User: The target is a TlpA family protein disulfide reductase from the Parcubacteria group.

Target sequence: MRRESTITLIIFGVILLAGAWYTWYVTTLKYTEAPAVSPAVNALTVAEGERSFTDLSGNQLSLTSHAGKVLIVNSWASWSPDSTRELKTLALLAQKYANKGVFVIAINRAEPGIVAKRFLDTIGIAEDVQLVLDPSDHYYRSIGGYTMPETVFYGVSGEITHQQHGALSLEQMVAYTESALLVAP

Starting nanobody, numbered sequentially: QVQLVESGGGLVQAGGSLKVSCAASGRTSGIEAVAWFRQAPGKEREFVSGILGGILEAYADSVKGRFTISRDNTKNTVSLQMDSLKPEDTAVYYCAAARRVSNKYYKPEKYDYWGQGTQVTVSS

A model of the two together, with the target as the first chain:
Amino acid sequence: MRRESTITLIIFGVILLAGAWYTWYVTTLKYTEAPAVSPAVNALTVAEGERSFTDLSGNQLSLTSHAGKVLIVNSWASWSPDSTRELKTLALLAQKYANKGVFVIAINRAEPGIVAKRFLDTIGIAEDVQLVLDPSDHYYRSIGGYTMPETVFYGVSGEITHQQHGALSLEQMVAYTESALLVAP
Amino acid sequence: QVQLVESGGGLVQAGGSLKVSCAASGRTSGIEAVAWFRQAPGKEREFVSGILGGILEAYADSVKGRFTISRDNTKNTVSLQMDSLKPEDTAVYYCAAARRVSNKYYKPEKYDYWGQGTQVTVSS
């Protein structure tokens, strides 16, 4: 009992020190390394960082700043329970806004291309969304993702107008898309 | 319809640089993708680089880090800056445009409009 109580106090002390260190890291160093928003208008460049994306053929993909289009970026993985419904909803959104100043991207979170392809083939997703592979998972980390899925809505000047943690209905996606279209450059 | 005209091809020594440009005219407002393809003698037309949805830049693995695609919306042009050129880059370079973006954007059959091409020759 006394030896077990001493071990318990040691373990509790280690947990408290780890928690204190993590709190200090989050509040001081992590915030210091947070993406700069200068120029604050285009969050896309900050979110992409220095790593590039790929497609299923091994082509290199890069996000760049733009004007005149709303961008919707969904972060997904095949192991997420909501992926099937969310990706199908995203395809419907892309179809609704085809040629209306909206572009929709589905970023796969660090899965091998064959796994991502197999999943998309299984659910029969439409060609209305652009598939992007992110082998390093850099995008998800750069947006501070902590749920699955994560969806970011970018205005016509590249600013984030909304970030959704978790699944969205088509009605919600439409509402956030319309809000993004209304933001002046 | 849409008409595409390439310019800027020519002869350059290996290790050199060249810029090709694609000017679009006509009903361009519905174009969602613009890409560069190339065709060497005796080979199939292959994807080089493209701009998808106006914001995704794509590069074939063979040209990544050497080629840079850019867009000038005021002139309706898409340009390809080609640096560190190699003899194997010798080809006719074609500009292509599509009204819809496809996940198979690297396939020539996904493009609705084509330019006549410009020759790029890289000597040893």

Model: The structures, and each mutation's effect on binding, are computed rather than measured.

User: What does Tyr59Phe/Arg99Tyr/Arg100Ser do to the nanobody?

Model: Predicted affinity rises, and this variant becomes the template for subsequent mutations. In CDR2, Phe59 keeps the backbone hydrogen bond to target Gln60 and adds packing against target Arg51. In CDR3, both arginines only graze target Asn99, as does Tyr99, while Ser100 has no lasting contact. The binder's Gly53 backbone also gains a hydrogen bond to target Lys69. No single mutation can take the credit.

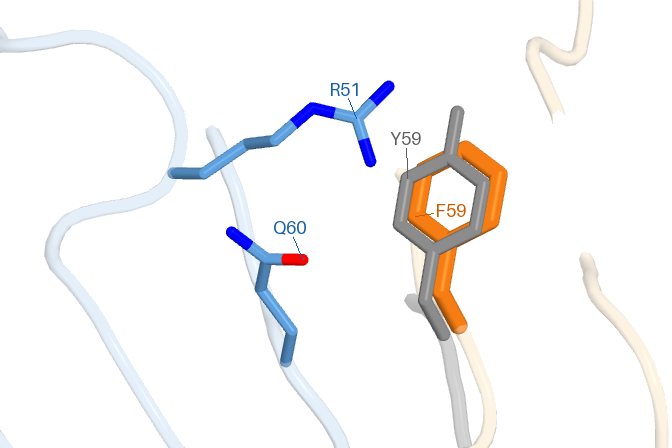
Tyr59Phe, with the old side chain in gray, the new one in orange, and target Arg51 and Gln60 in blue. These views use one predicted model apiece and draw its polar contacts as dashes; the text counts only contacts that most of the models share.

User: What about Gly53Phe?

Model: It is predicted to destabilize the complex greatly, so the template stays. The ring rests against target Lys69 and Phe103, but the backbone hydrogen bond to Lys69 disappears, as does binder Asn103's bond to the backbone of target Leu131. This part of CDR2 may need glycine's small size or flexibility.

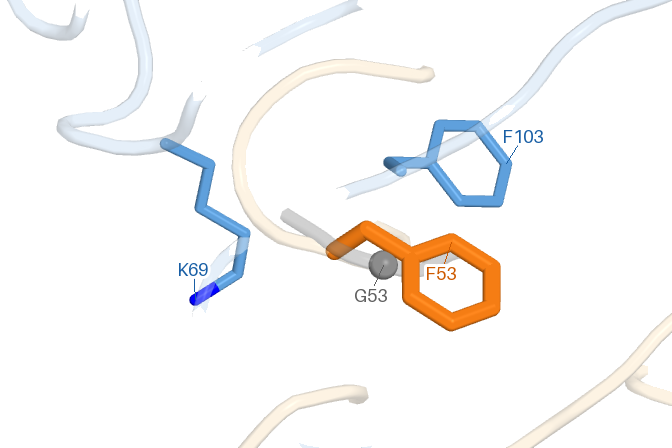
Gly53Phe beside target Lys69 and Phe103.

User: How does Ile55Asp fare?

Model: Predicted binding is far weaker, and isoleucine stays. Ile55 pairs its backbone with target Thr64 and lies against Lys69, Leu71 and Phe103. Aspartate instead touches target His66 and hydrogen-bonds to the Ala67 backbone, while binder Asn103 loses bonds to target Gln130 and Leu131. A carboxylate probably suits the greasy Leu71 and Phe103 patch poorly.

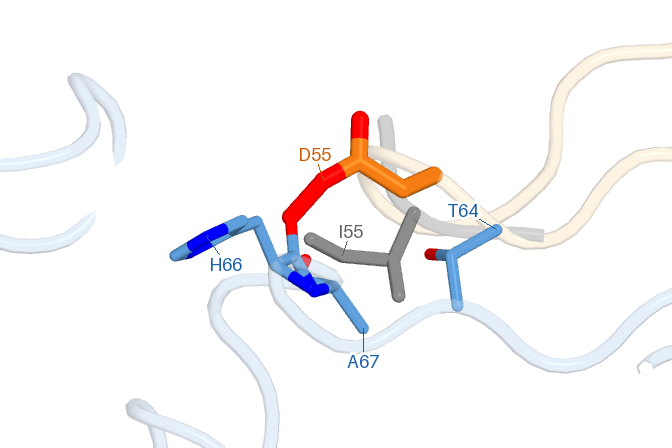
Ile55Asp with target Thr64, His66 and Ala67, the old binder overlaid on the new pose.

User: And Gly30Asp/Glu32Leu/Phe59Ser?

Model: The combination is expected to hurt badly and is dropped. Leu32 still touches target Lys69 but cannot form glutamate's salt bridge. Ser59 keeps the backbone bond to target Gln60 without the packing against Arg51, and Asp30 loses glycine's faint contact with target Asn99. The lost charge pair is a plausible cause, though this trial doesn't isolate it.

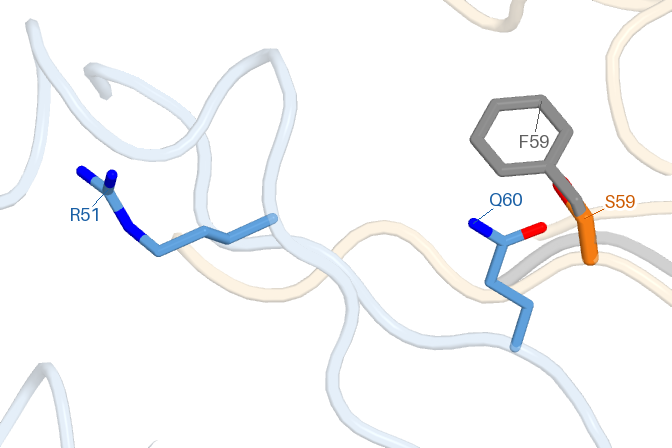
Phe59Ser with target Arg51 and Gln60.

User: What happens with Leu52Lys?

Model: Predicted affinity is about level, so the template keeps leucine, which only brushes target Leu61, Phe103 and Gln130. Lysine leans on Phe103 and hydrogen-bonds to Gln130, but binder Asn103 loses its own bond to that glutamine. Gains and losses may cancel.

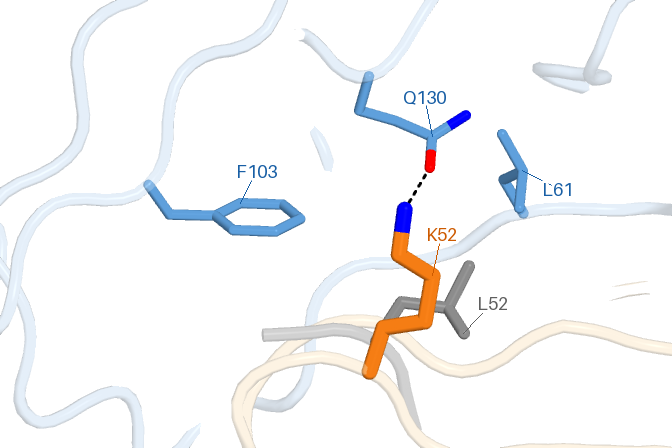
Leu52Lys near target Leu61, Phe103 and Gln130.

User: What does Tyr99Leu do?

Model: Predicted binding is essentially unchanged, and tyrosine stays. Either residue merely skims target Asn99, suggesting that the aromatic ring contributes little here.

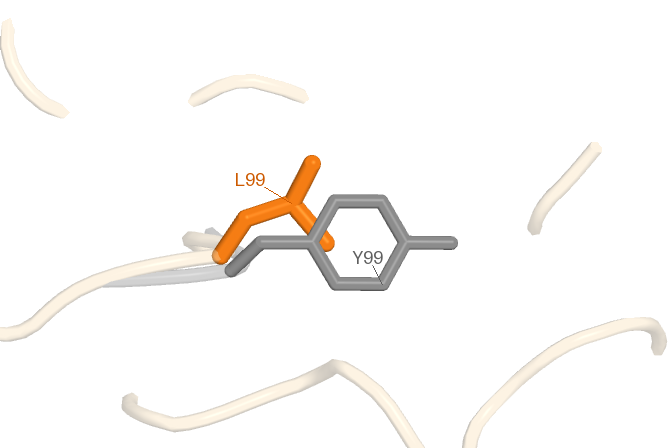
Tyr99Leu, with no target residue close enough to draw.

User: And Leu52Met?

Model: It is expected neither to help nor to hurt, and isn't kept. Like leucine, methionine makes only glancing contact with target Leu61 and Phe103, while binder Leu56 trades target Ile105 for Leu61. Position 52 seems tolerant of flexible side chains, charged or not.

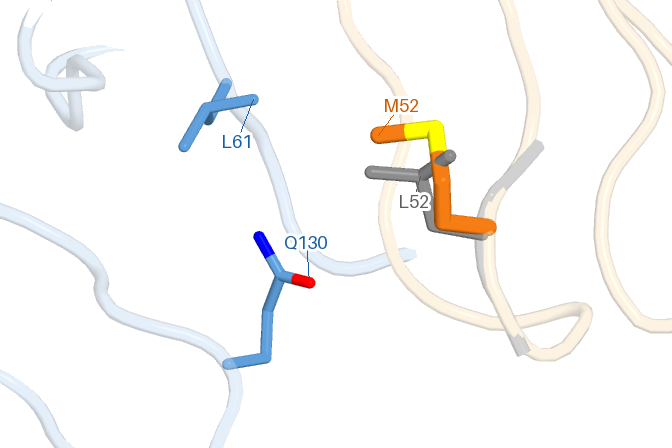
Leu52Met near target Leu61 and Gln130.

User: How about Leu56Tyr/Ala58Asn/Ser102Tyr?

Model: Predicted affinity falls sharply, leaving the template in place. Leu56 normally nestles among target Leu63, Phe103, Ile105 and Gln130, whereas binder Ala58 and Ser102 hardly reach the target. The variant has no reliable modelled pose, so its contacts are unknown. All three side chains grow, which makes crowding a possibility.

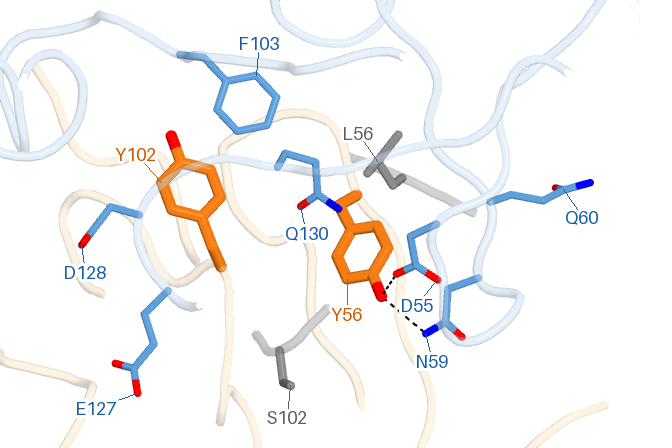
Leu56Tyr and Ser102Tyr amid target residues including Gln60, Phe103, Glu127 and Gln130.

User: What comes of Leu56Lys/Ala58Tyr/Phe59Tyr?

Model: This set is predicted to destabilize the complex severely and is discarded. It puts a charge in place of the well-packed Leu56, a large ring where Ala58 skirts target Gln60 and Leu61, and a hydroxyl back on residue 59. The binder can't be placed with confidence, and the three effects can't be separated.

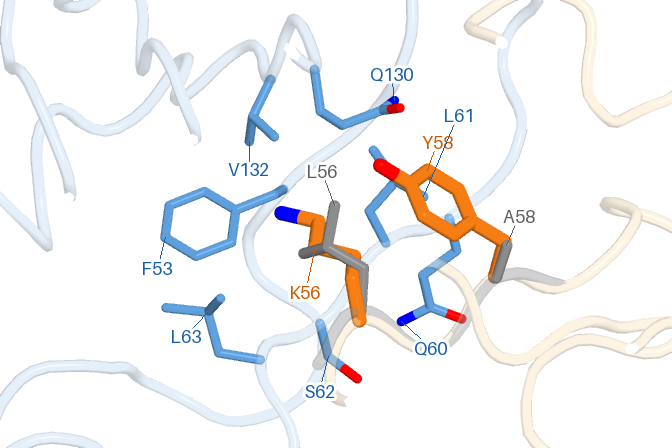
Leu56Lys and Ala58Tyr overlaid on the earlier design's pose, near target Gln60, Leu61, Leu63 and Gln130.

User: What about Leu56Arg alone?

Model: Predicted binding is much weaker, so leucine remains. The pose is again uncertain, but here one mutation is responsible. The largely hydrophobic site formed by target Leu63, Phe103 and Ile105 probably cannot accommodate a long, charged side chain that is costly to strip of water.

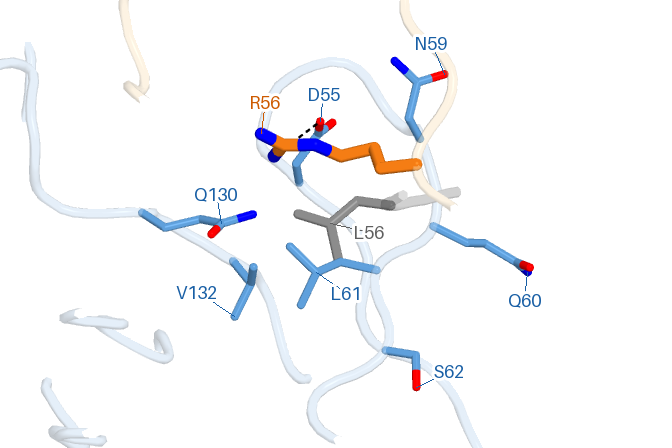
Leu56Arg with target residues including Leu61, Ser62 and Gln130.

User: And Gly53Pro/Val101Gly/Tyr105Trp?

Model: Together they are expected to hurt greatly, and none is kept. In the template, Gly53 bonds to target Lys69, Val101 sits against target Phe103, and Tyr105 hydrogen-bonds to target Asp55 and Asn59. Proline restricts the backbone, glycine removes valine's packing surface, and tryptophan lacks the hydroxyl. Any of these could matter, and there is no dependable pose to consult.

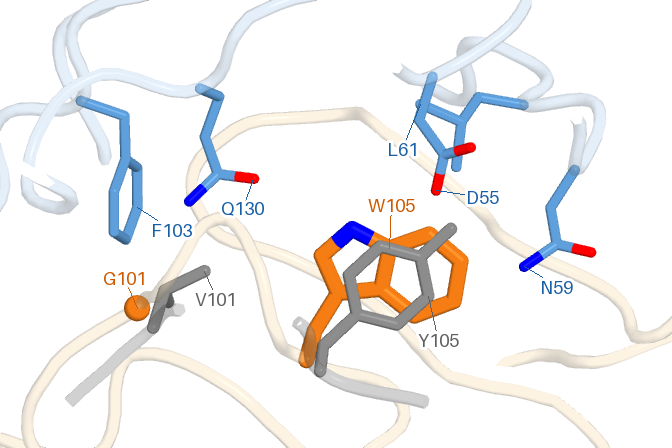
Tyr105Trp and Val101Gly with target Asp55, Asn59, Leu61, Phe103 and Gln130.

User: What is the effect of Ala58His?

Model: Predicted affinity falls steeply, and alanine stays. Where alanine scarcely meets target Gln60 and Leu61, histidine presses against Leu61. Meanwhile binder Asn103 loses its hydrogen bond and packing with target Gln130, and binder Tyr106 its bond to target Ser57. Extra bulk in CDR2 may disturb how CDR3 sits.

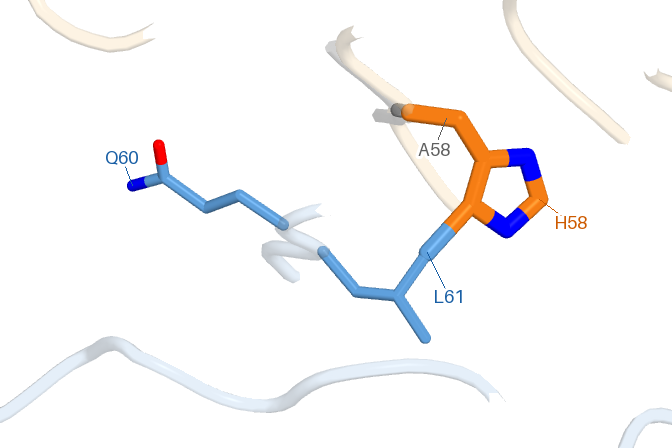
Ala58His beside target Gln60 and Leu61.

User: How does Ile55Val do?

Model: It is predicted to stabilize the complex and joins the template. Valine gives up contact with target Lys69 but retains the packing against Leu71 and Phe103. It also keeps the backbone pairing with target Thr64 and adds another hydrogen bond to that residue through its own backbone. A smaller side chain that is still hydrophobic may let the loop settle closer.

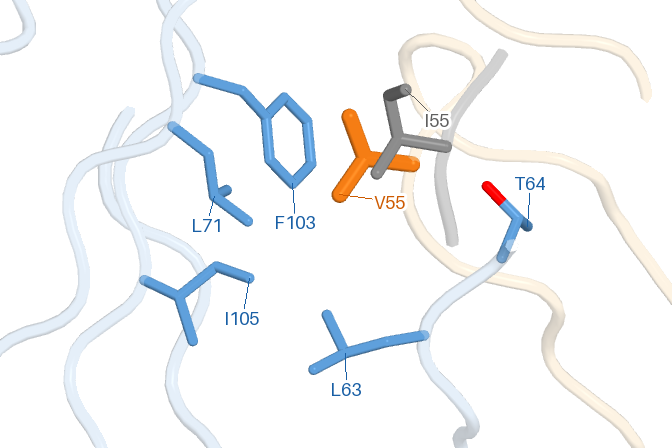
Ile55Val with target Leu63, Thr64, Leu71, Phe103 and Ile105, the old binder overlaid on the new pose.

User: What about Phe59Met?

Model: Predicted binding is stronger, and Met59 enters the template. In the current template, Phe59 shows only its backbone bond to target Gln60, which methionine preserves. Elsewhere, binder Leu56 loses contact with target Ile105. These contacts don't explain the gain.

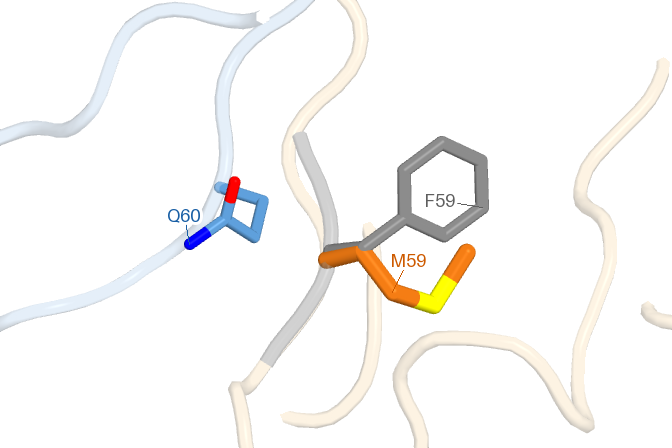
Phe59Met beside target Gln60.

User: What happens with Leu56Ser/Lys104Ser/Tyr106Met?

Model: Predicted affinity falls a long way, so the template stands. Serine is small and polar, probably a poor substitute for leucine against target Leu63, Phe103 and Gln130. However, the mutations also replace Tyr106, which rests on target Ser57, and Lys104, which grazes target Glu127. No trustworthy pose emerges, and the blame can't be apportioned.

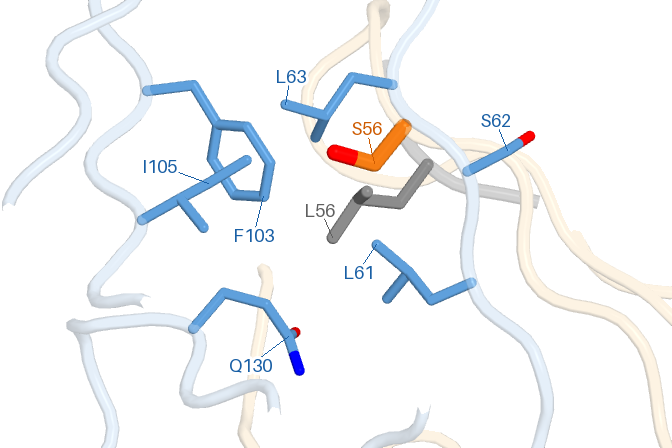
Leu56Ser with target residues including Leu63, Phe103, Ile105 and Gln130.

User: And Gly53Ile/Ser100Gly/Tyr105Val?

Model: These are predicted to destabilize the complex greatly and are not adopted. Ile53 loses glycine's backbone bond to target Lys69, and Val105 loses tyrosine's hydrogen bonds to target Asp55 and Asn59. Residue 100 remains marginal, near target Asn99. Bonds from neighboring binder residues to target Thr64 and Glu127 also vanish, so disruption of both loops may contribute.

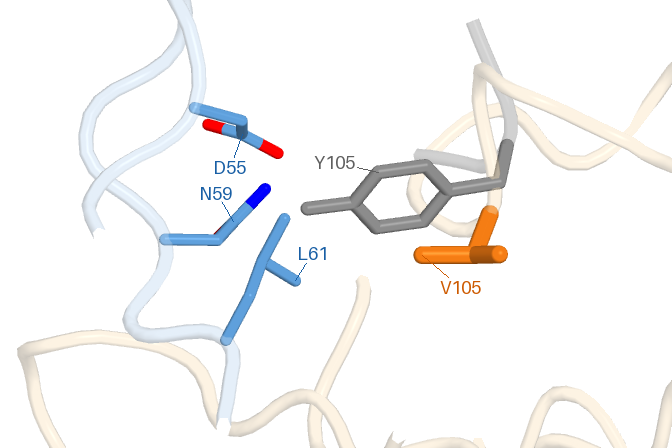
Tyr105Val with target Asp55, Asn59 and Leu61.

User: Which design is best overall, and what does this target want from a binder?

Model: The best carries Ile55Val/Tyr59Met/Arg99Tyr/Arg100Ser, and its predicted binding is far stronger than the starting nanobody's.

Its sequence: QVQLVESGGGLVQAGGSLKVSCAASGRTSGIEAVAWFRQAPGKEREFVSGILGGVLEAMADSVKGRFTISRDNTKNTVSLQMDSLKPEDTAVYYCAAAYSVSNKYYKPEKYDYWGQGTQVTVSS

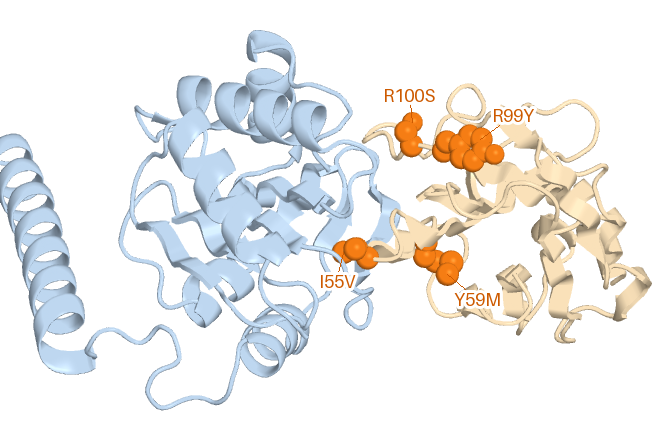
The final complex, with the target in pale blue, the binder in pale orange, and side chains that differ from the start as orange spheres.

The predictions favor a CDR2 that runs along the target's backbone, with binder Val55, Glu57 and Met59 pairing with target Thr64, Ser62 and Gln60. Modest hydrophobic side chains cover the adjacent surface: Val55 against target Leu71 and Phe103, and Leu56 against target Leu63, Phe103 and Gln130. Valine is preferred to isoleucine at 55, and methionine to phenylalanine at 59. Glycine at 53 and alanine at 58 fare best among the residues tried.

Around this core, the favored design keeps binder Glu32 and Lys110 in salt bridges with target Lys69 and Glu127. In CDR3, Val101 covers target Phe103, Ser102 and Asn103 hydrogen-bond to the target loop around Glu127, and Tyr105 bonds to target Asp55 and Asn59. None of these binder residues is mutated alone, so their individual worth is inferred.

Binder positions 52 and 99 tolerate the single replacements tried. The predictions argue against charge at 55 or 56 and bulk at 53 or 58, even when the larger side chain makes a new contact.